# A nanobody against the helical face of a Nif11 domain

The nanobody covered a largely helical surface on a Nif11 domain-containing protein from Planctomycetota. That surface comprised a basic patch, an aromatic and aliphatic stretch, and a histidine-bearing helix near the C terminus. All structures and outcomes described here were predicted by computation, and none was measured.

Target sequence: MKTSISIEQYLQKVARFSASDYGKMIRDQFKDIEGSSELAMLVAPSDEELEQLKKAVAIMTPAEKQNAADLTDEQIQKIAADAQIDPAILAIFINGYILHCKHAS

Starting nanobody: EVQLVESGGGVVQPGGSLRLSCAASGSSFVFDLMYWYRQAAGIERELIATINIVGKEFYVDSVKGRFTISRDNSENTMYLQMNSLRAEDTGLYYCAAYYFQNDEDYEYWGQGTLVTVSS

The two are predicted to dock like this:
């Protein structure tokens, strides 16, 4: 898939959004809605989730970073295991990256 | 130079509807976030709705269920459909847009369009 930004650039955007008034508004809006944490995570992860994502991206190979929008479920599981993070957090993040790239083009 | 221009404001009766538009020009990129703010006389400007690049909408409680934000990324245009308008919705409505890349934040503002809800 052709991508407008790298996975590292996307991580930087997500980190910036999470620290911003936008991120606070997102988390406030979803804190009173049961089952909505995945929607908030898609665009404004918690500090703990963000630290896990940083670890995962840091260990990705150049090939995995170059093709991050095309990673398989098996590759995501392996990256998460190697980074010792929750694979669901990484899977949601990769899906957010794919959606961002589709809408940025 | 990036410019945001709002339109669609006017005078309506309580319970009425208006549709605001925000047209962006001069941008070679798609904004990460677009916002509607409003400012009533003597009050600080307040964020009322935001929409991200993938179209996820977020609203403050006072407008939830009555206002709908949307955007068209191909036209770099954002809309606010305002239904069931109340006197407290009166104010100057601003479009804003945000872009972050390479450790730089870019924030853009329109000049506002006036909405007056009066009986």

Numbering is sequential along each chain and follows no antibody scheme. Initially, CDR3 met target Q12, K13, R16 and F17, while CDR1 reached K13, F17, Y22 and A104. CDR2 covered target Y22, M25, I26, Q29 and F30, along with the C-terminal helix. Each candidate was made from and compared with the baseline, the best design up to that point.

## E57A/F100V

E57 in CDR2 had no persistent target contact, while F100 in CDR3 lay against target Q12, K13 and R16, with a backbone hydrogen bond to K13. Under E57A/F100V, the predicted interface became stronger, and both mutations entered the baseline.

V100 kept the K13 and R16 interactions and exchanged Q12 for F17, while A57 made no lasting contact. Binder K56 and F58 reached target L39 and V43, respectively, and binder D103 gained a backbone hydrogen bond to target R16. Valine may have let CDR3 settle better, but neither mutation was tested alone.

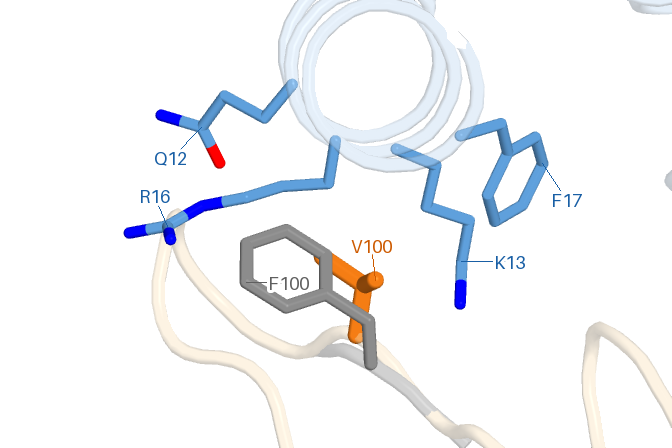
F100V beside target Q12, K13, R16 and F17, with the old side chain gray, the new one orange and target residues blue. In every panel, a dashed line is a polar contact in that particular model; the description keeps to bonds found in a majority of the models.

## V100Y

V100 in CDR3 rested against target K13, R16 and F17. Once tyrosine replaced it, the nanobody was predicted to bind more loosely, so valine stayed.

Y100 reproduced the original phenylalanine's contacts, and binder D103 lost its backbone hydrogen bond to target R16. That bond was absent with either aromatic residue, suggesting that a ring here hindered the neighbouring loop.

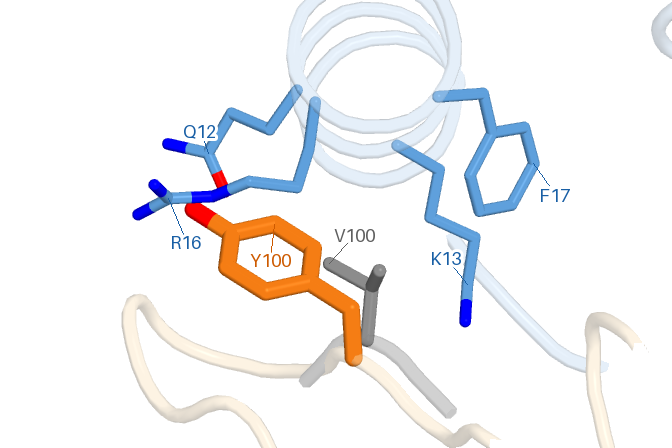
V100Y with target Q12, K13, R16 and F17.

## F58Y

F58 in CDR2 touched target Y22, M25, I26, Q29 and V43. F58Y behaved in the prediction as a binder roughly equivalent to the baseline and was not kept.

Tyrosine held on to target Y22, M25 and I26 but gave up Q29 and V43. Apparently the ring's full set of contacts was not essential.

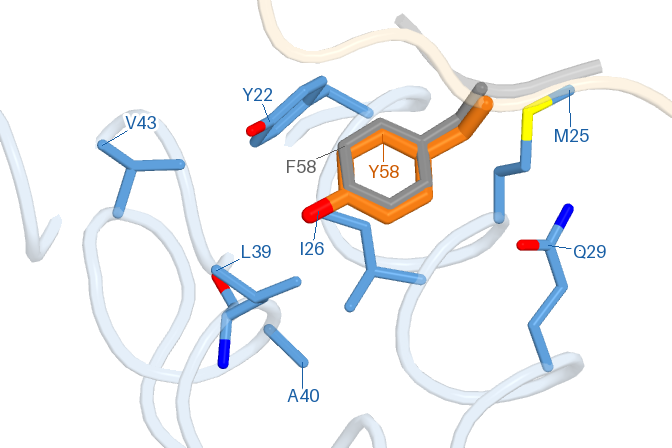
F58Y among target Y22, M25, I26, Q29 and V43.

## V30I/D32P

In CDR1, V30 only grazed target H103 and A104, whereas D32 lay against K13 and F17 and formed a salt bridge with K13. Under V30I/D32P, the computed interface became far weaker, and the baseline stood.

The candidate could not be placed reliably on the target. Proline removes the charge and constrains the backbone, either of which could have hurt, although a contribution from V30I could not be excluded.

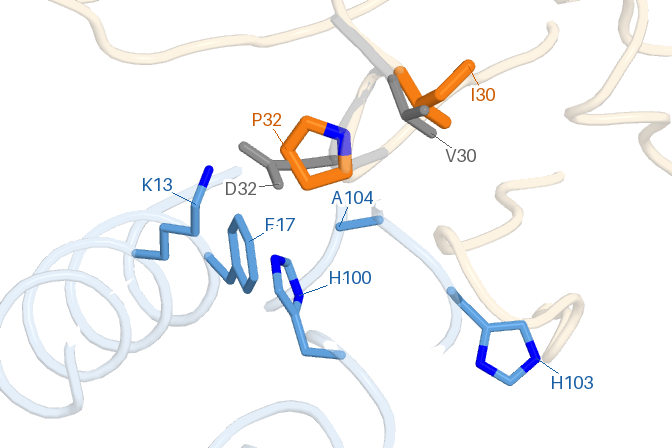
V30I/D32P laid onto the earlier design's pose, near target K13, F17, H103 and A104.

## K56I

K56 in CDR2 leaned on target L39. With isoleucine in its place, the nanobody was predicted to bind more tightly, and K56I joined the baseline.

I56 touched both L39 and V43 of the target. Binder T50 picked up target M25, while binder F58 left target Y22. A branched hydrocarbon probably suited this aliphatic patch better than a flexible, charged lysine.

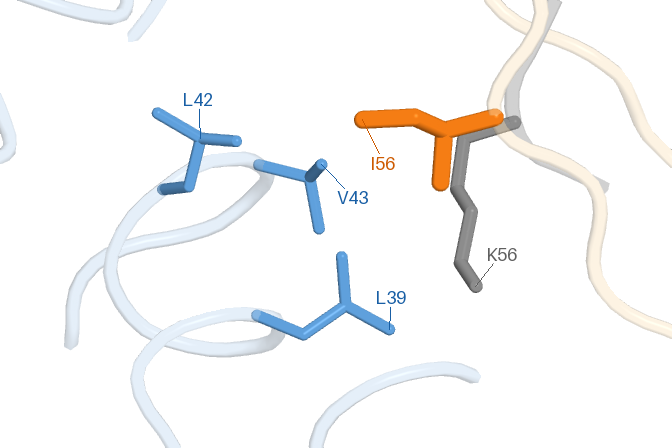
K56I beside target L39, L42 and V43.

## L33M/V100E

L33 in CDR1 contacted target F17 and Y22, and V100 in CDR3 contacted K13, R16 and F17. L33M/V100E was modelled as a severely compromised binder and was dropped.

E100 formed salt bridges with target K13 and R16 but lost F17, while M33 kept only F17. Binder D32 lost its packing against K13 and F17, and binder T50 left Y22, though a few contacts appeared elsewhere. The new charge pairs seemingly could not offset the disturbed packing, but the cost could not be assigned to either mutation.

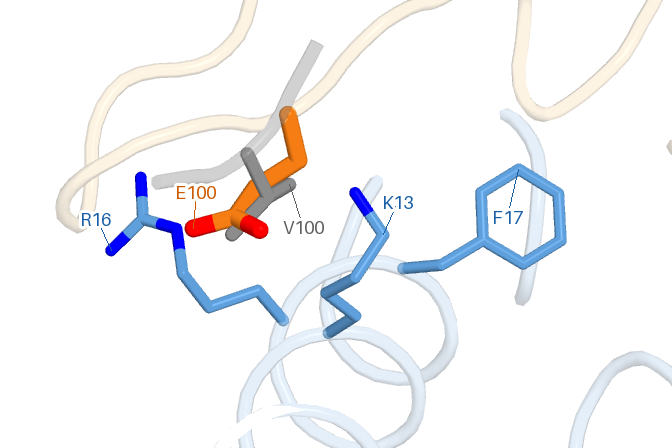
V100E with target K13, R16 and F17.

## V54D

V54 in CDR2 sat against target L99 and H103. Under V54D, the predicted interface weakened sharply, and valine was retained.

Aspartate kept both neighbours and even added a hydrogen bond to target H103. The likely penalty was stripping water from a carboxylate beside a leucine, a cost that hydrogen bond would not readily repay.

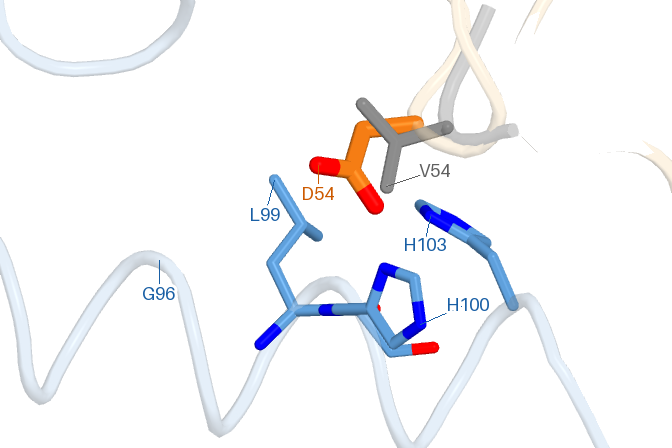
V54D beside target G96, L99, H100 and H103.

## V54W/Y59S

Within CDR2, V54 touched target L99 and H103, and Y59 made a backbone hydrogen bond to target Q29. Once V54W/Y59S was introduced, predicted binding was much looser, so neither mutation was kept.

W54 additionally reached target L42, G96 and H100, but S59 lost Q29. Binder D32 left target F17, and binder T50 left Y22 and M25, while binder Y35 and E107 hydrogen-bonded to Y22. This looked like an unfavourable shift of the whole interface, which either mutation might have caused.

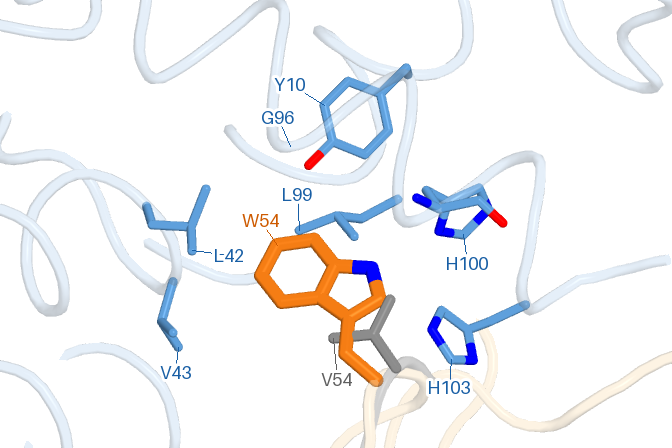
V54W among target L42, G96, L99, H100 and H103.

## T50S/Y59W

T50 in CDR2 lay against target Y22 and M25, and Y59 held its backbone hydrogen bond to Q29. T50S/Y59W behaved as a far poorer binder in the prediction, leaving the baseline unchanged.

S50 merely brushed target I26, and W59 had no stable partner. Binder Y35 and E107 again bonded to target Y22, while binder D32, L33 and F58 each lost packing. Removing the threonine methyl and enlarging residue 59 were both plausible causes.

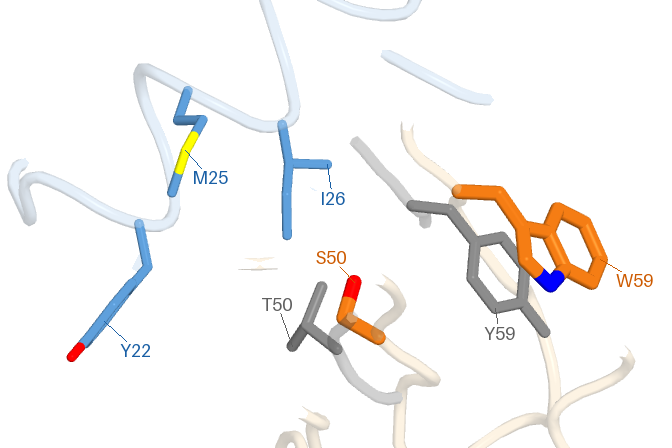
T50S/Y59W with target Y22, M25 and I26.

## I53Y

I53 in CDR2 nestled against target H100, H103 and A104. Under I53Y, the interface was predicted to be far weaker, and isoleucine stayed.

No dependable binding orientation emerged, so there were no new contacts to interpret. A long, rigid tyrosine may simply not have fitted against this helix.

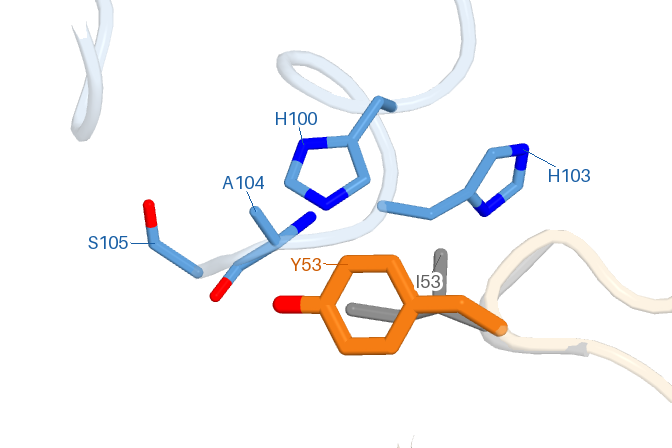
I53Y near target H100, H103, A104 and S105.

## D32Y/I53Y

D32 in CDR1 paired with target K13 and touched F17, while I53 in CDR2 met target H100, H103 and A104. With tyrosine at both positions, the nanobody was expected to bind much more loosely, and the candidate was set aside.

Its placement was again uncertain. Since I53Y had been damaging alone, this showed only that D32Y did not rescue it.

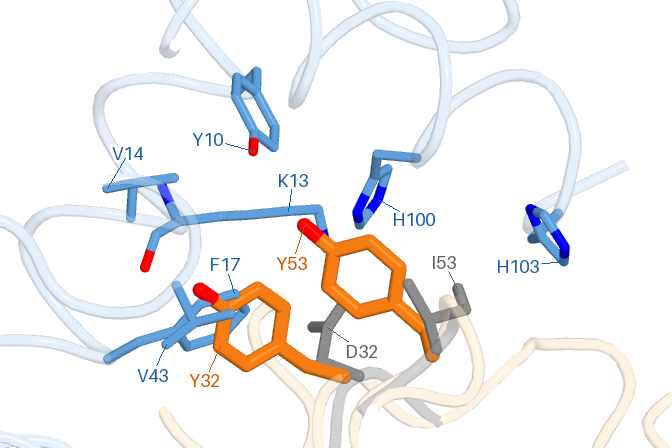
D32Y/I53Y superimposed on the earlier design's pose, with target K13, F17, H100 and H103.

## D32L

D32 supplied CDR1's salt bridge to target K13 and also lay against F17. D32L was modelled as a greatly impaired binder and was not carried forward.

The complex had no trustworthy geometry. Leucine is similar to aspartate in shape but cannot pair with lysine, which pointed to the carboxylate as the important feature.

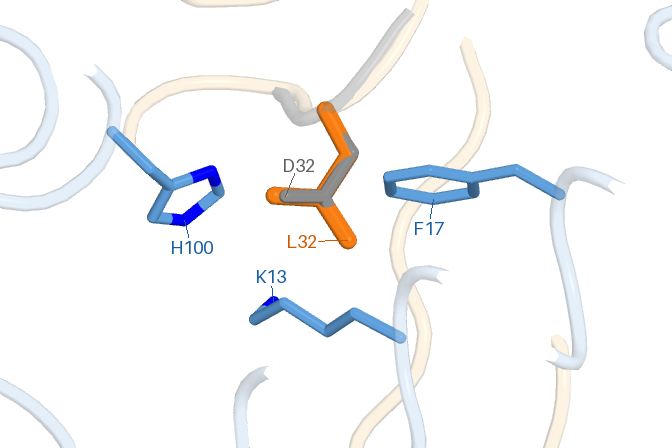
D32L laid onto the earlier design's pose, beside target K13, F17 and H100.

## Y59D

Y59 in CDR2 engaged the target through its backbone hydrogen bond to Q29. Under Y59D, the computed interface became much weaker, so tyrosine remained.

D59 made no lasting contact. Binder D32 lost target F17 and binder T50 lost Y22 and M25, while binder Y37 and L47 moved onto Y22. Serine, tryptophan and aspartate at position 59 had all been accompanied by loss of the Q29 bond, so tyrosine may have helped hold this strand in position.

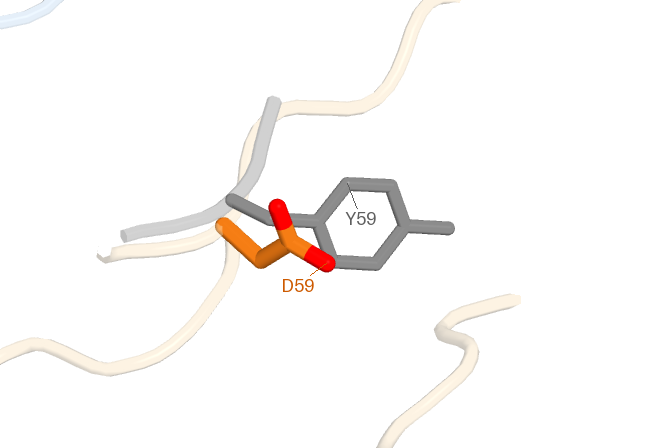
Y59D, with no target residue near enough to be drawn.

## D32F

D32 in CDR1 sat beside the ring of target F17 while pairing with K13. Once phenylalanine was substituted, the nanobody was predicted to bind far more loosely, and aspartate was kept.

No reliable arrangement was found for this candidate either. As with leucine, extra hydrophobic surface apparently could not replace the salt bridge.

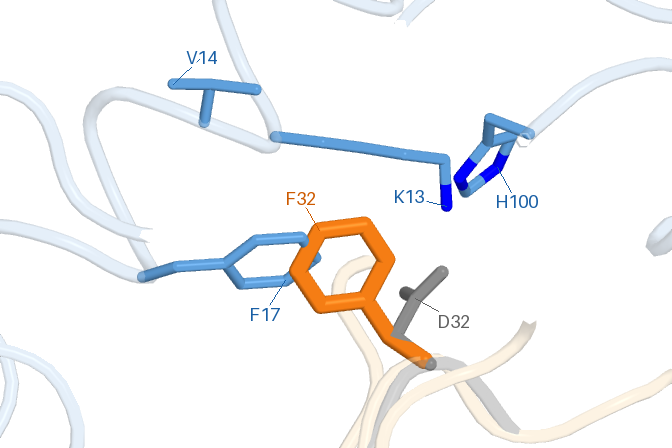
D32F overlaid on the earlier design's pose, with target K13, V14, F17 and H100.

## L33Y

L33 in CDR1 touched the rings of target F17 and Y22. L33Y behaved as a heavily compromised binder in the model and was discarded.

Y33 retained only F17. Binder D32 lost F17, binder T50 moved from target Y22 and M25 to I26, and binder Y37 met Y22. Methionine at position 33 had also lost Y22, suggesting that leucine's shape was particularly suited to bridging the rings.

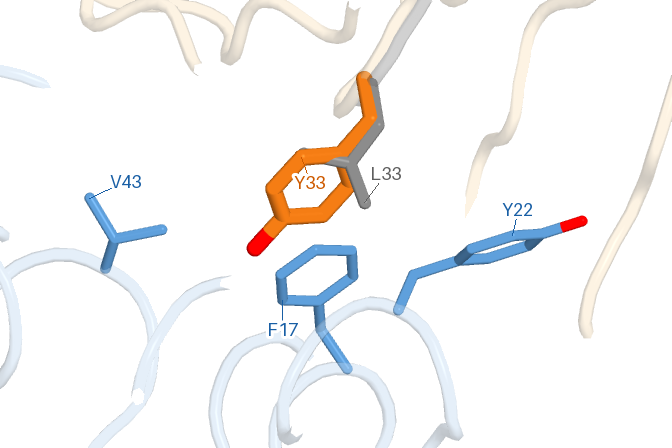
L33Y beside target F17, Y22 and V43.

## F58A

In this baseline, F58 in CDR2 contacted target I26, F30, L39 and V43. Under F58A, the predicted interface became stronger, and the candidate became the baseline.

A58 lay against target M25, I26 and Q29. Binder I56 and A57 gained backbone hydrogen bonds to target Y22 and Q29, respectively, and framework K64 reached Q29. Removing the ring probably let the strand approach more closely, which would also explain why exchanging one ring for another had changed little.

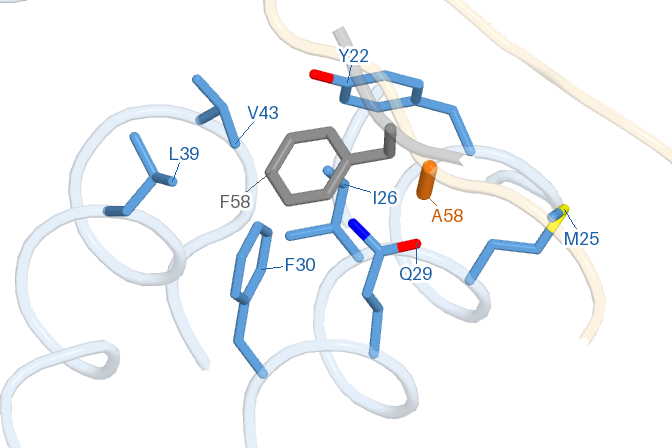
F58A among target Y22, M25, I26, Q29, F30, L39 and V43.

## I51L

I51 in CDR2 made only glancing contact with target Y22. With leucine there, predicted binding became far looser, and the baseline was retained.

L51 had no persistent target contact, and binder T50 lost target M25. These small changes did not explain so large an effect, though I51 may have supported CDR2 from within.

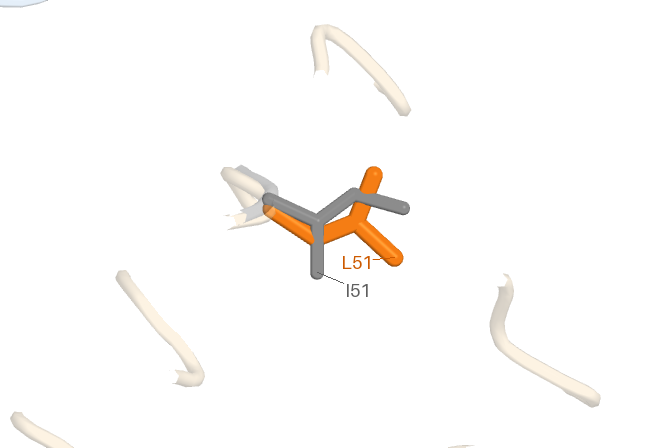
I51L with the old binder laid onto the new pose and no target residue close enough to draw.

## E57A/F100V/K56I/F58A

The best design overall combined E57A, F100V, K56I and F58A. It was predicted to bind far better than the starting nanobody, with a confidently modelled interface.

Final nanobody: EVQLVESGGGVVQPGGSLRLSCAASGSSFVFDLMYWYRQAAGIERELIATINIVGIAAYVDSVKGRFTISRDNSENTMYLQMNSLRAEDTGLYYCAAYYVQNDEDYEYWGQGTLVTVSS

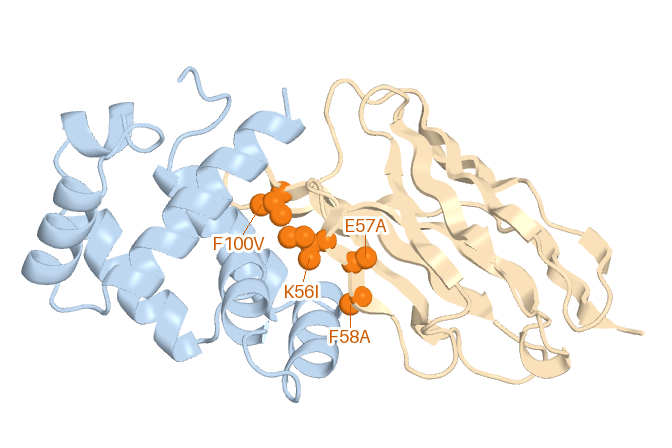
The whole final complex, with the target pale blue, the binder pale orange and side chains that differ from the start as orange spheres.

## What this target wants from a binder

At the basic patch, the predictions favoured aspartate at binder position 32, paired with target K13, and a compact valine over tyrosine at 100. Binder D103 and D105 formed salt bridges with target R16, though neither was varied. Further charge was no guarantee of benefit, since the candidate carrying L33M/V100E fared much worse despite its new salt bridges.

Across target F17, Y22, M25, I26 and Q29, they favoured a close fit: leucine at binder position 33, a small alanine at 58, and backbone hydrogen bonds from 56, 57 and 59. Binder T50 contributed here too, although it was never changed alone. Branched aliphatic side chains suited the remaining surface, with binder I53 and V54 against the C-terminal helix and I56 against target L39 and V43.

The predictions argued against hydrophobic replacements for binder D32, tyrosine at 33, 53 or 100, and a carboxylate at 54. They also favoured preserving binder I51 and Y59, whose side chains seemed to matter despite little direct contact with the target.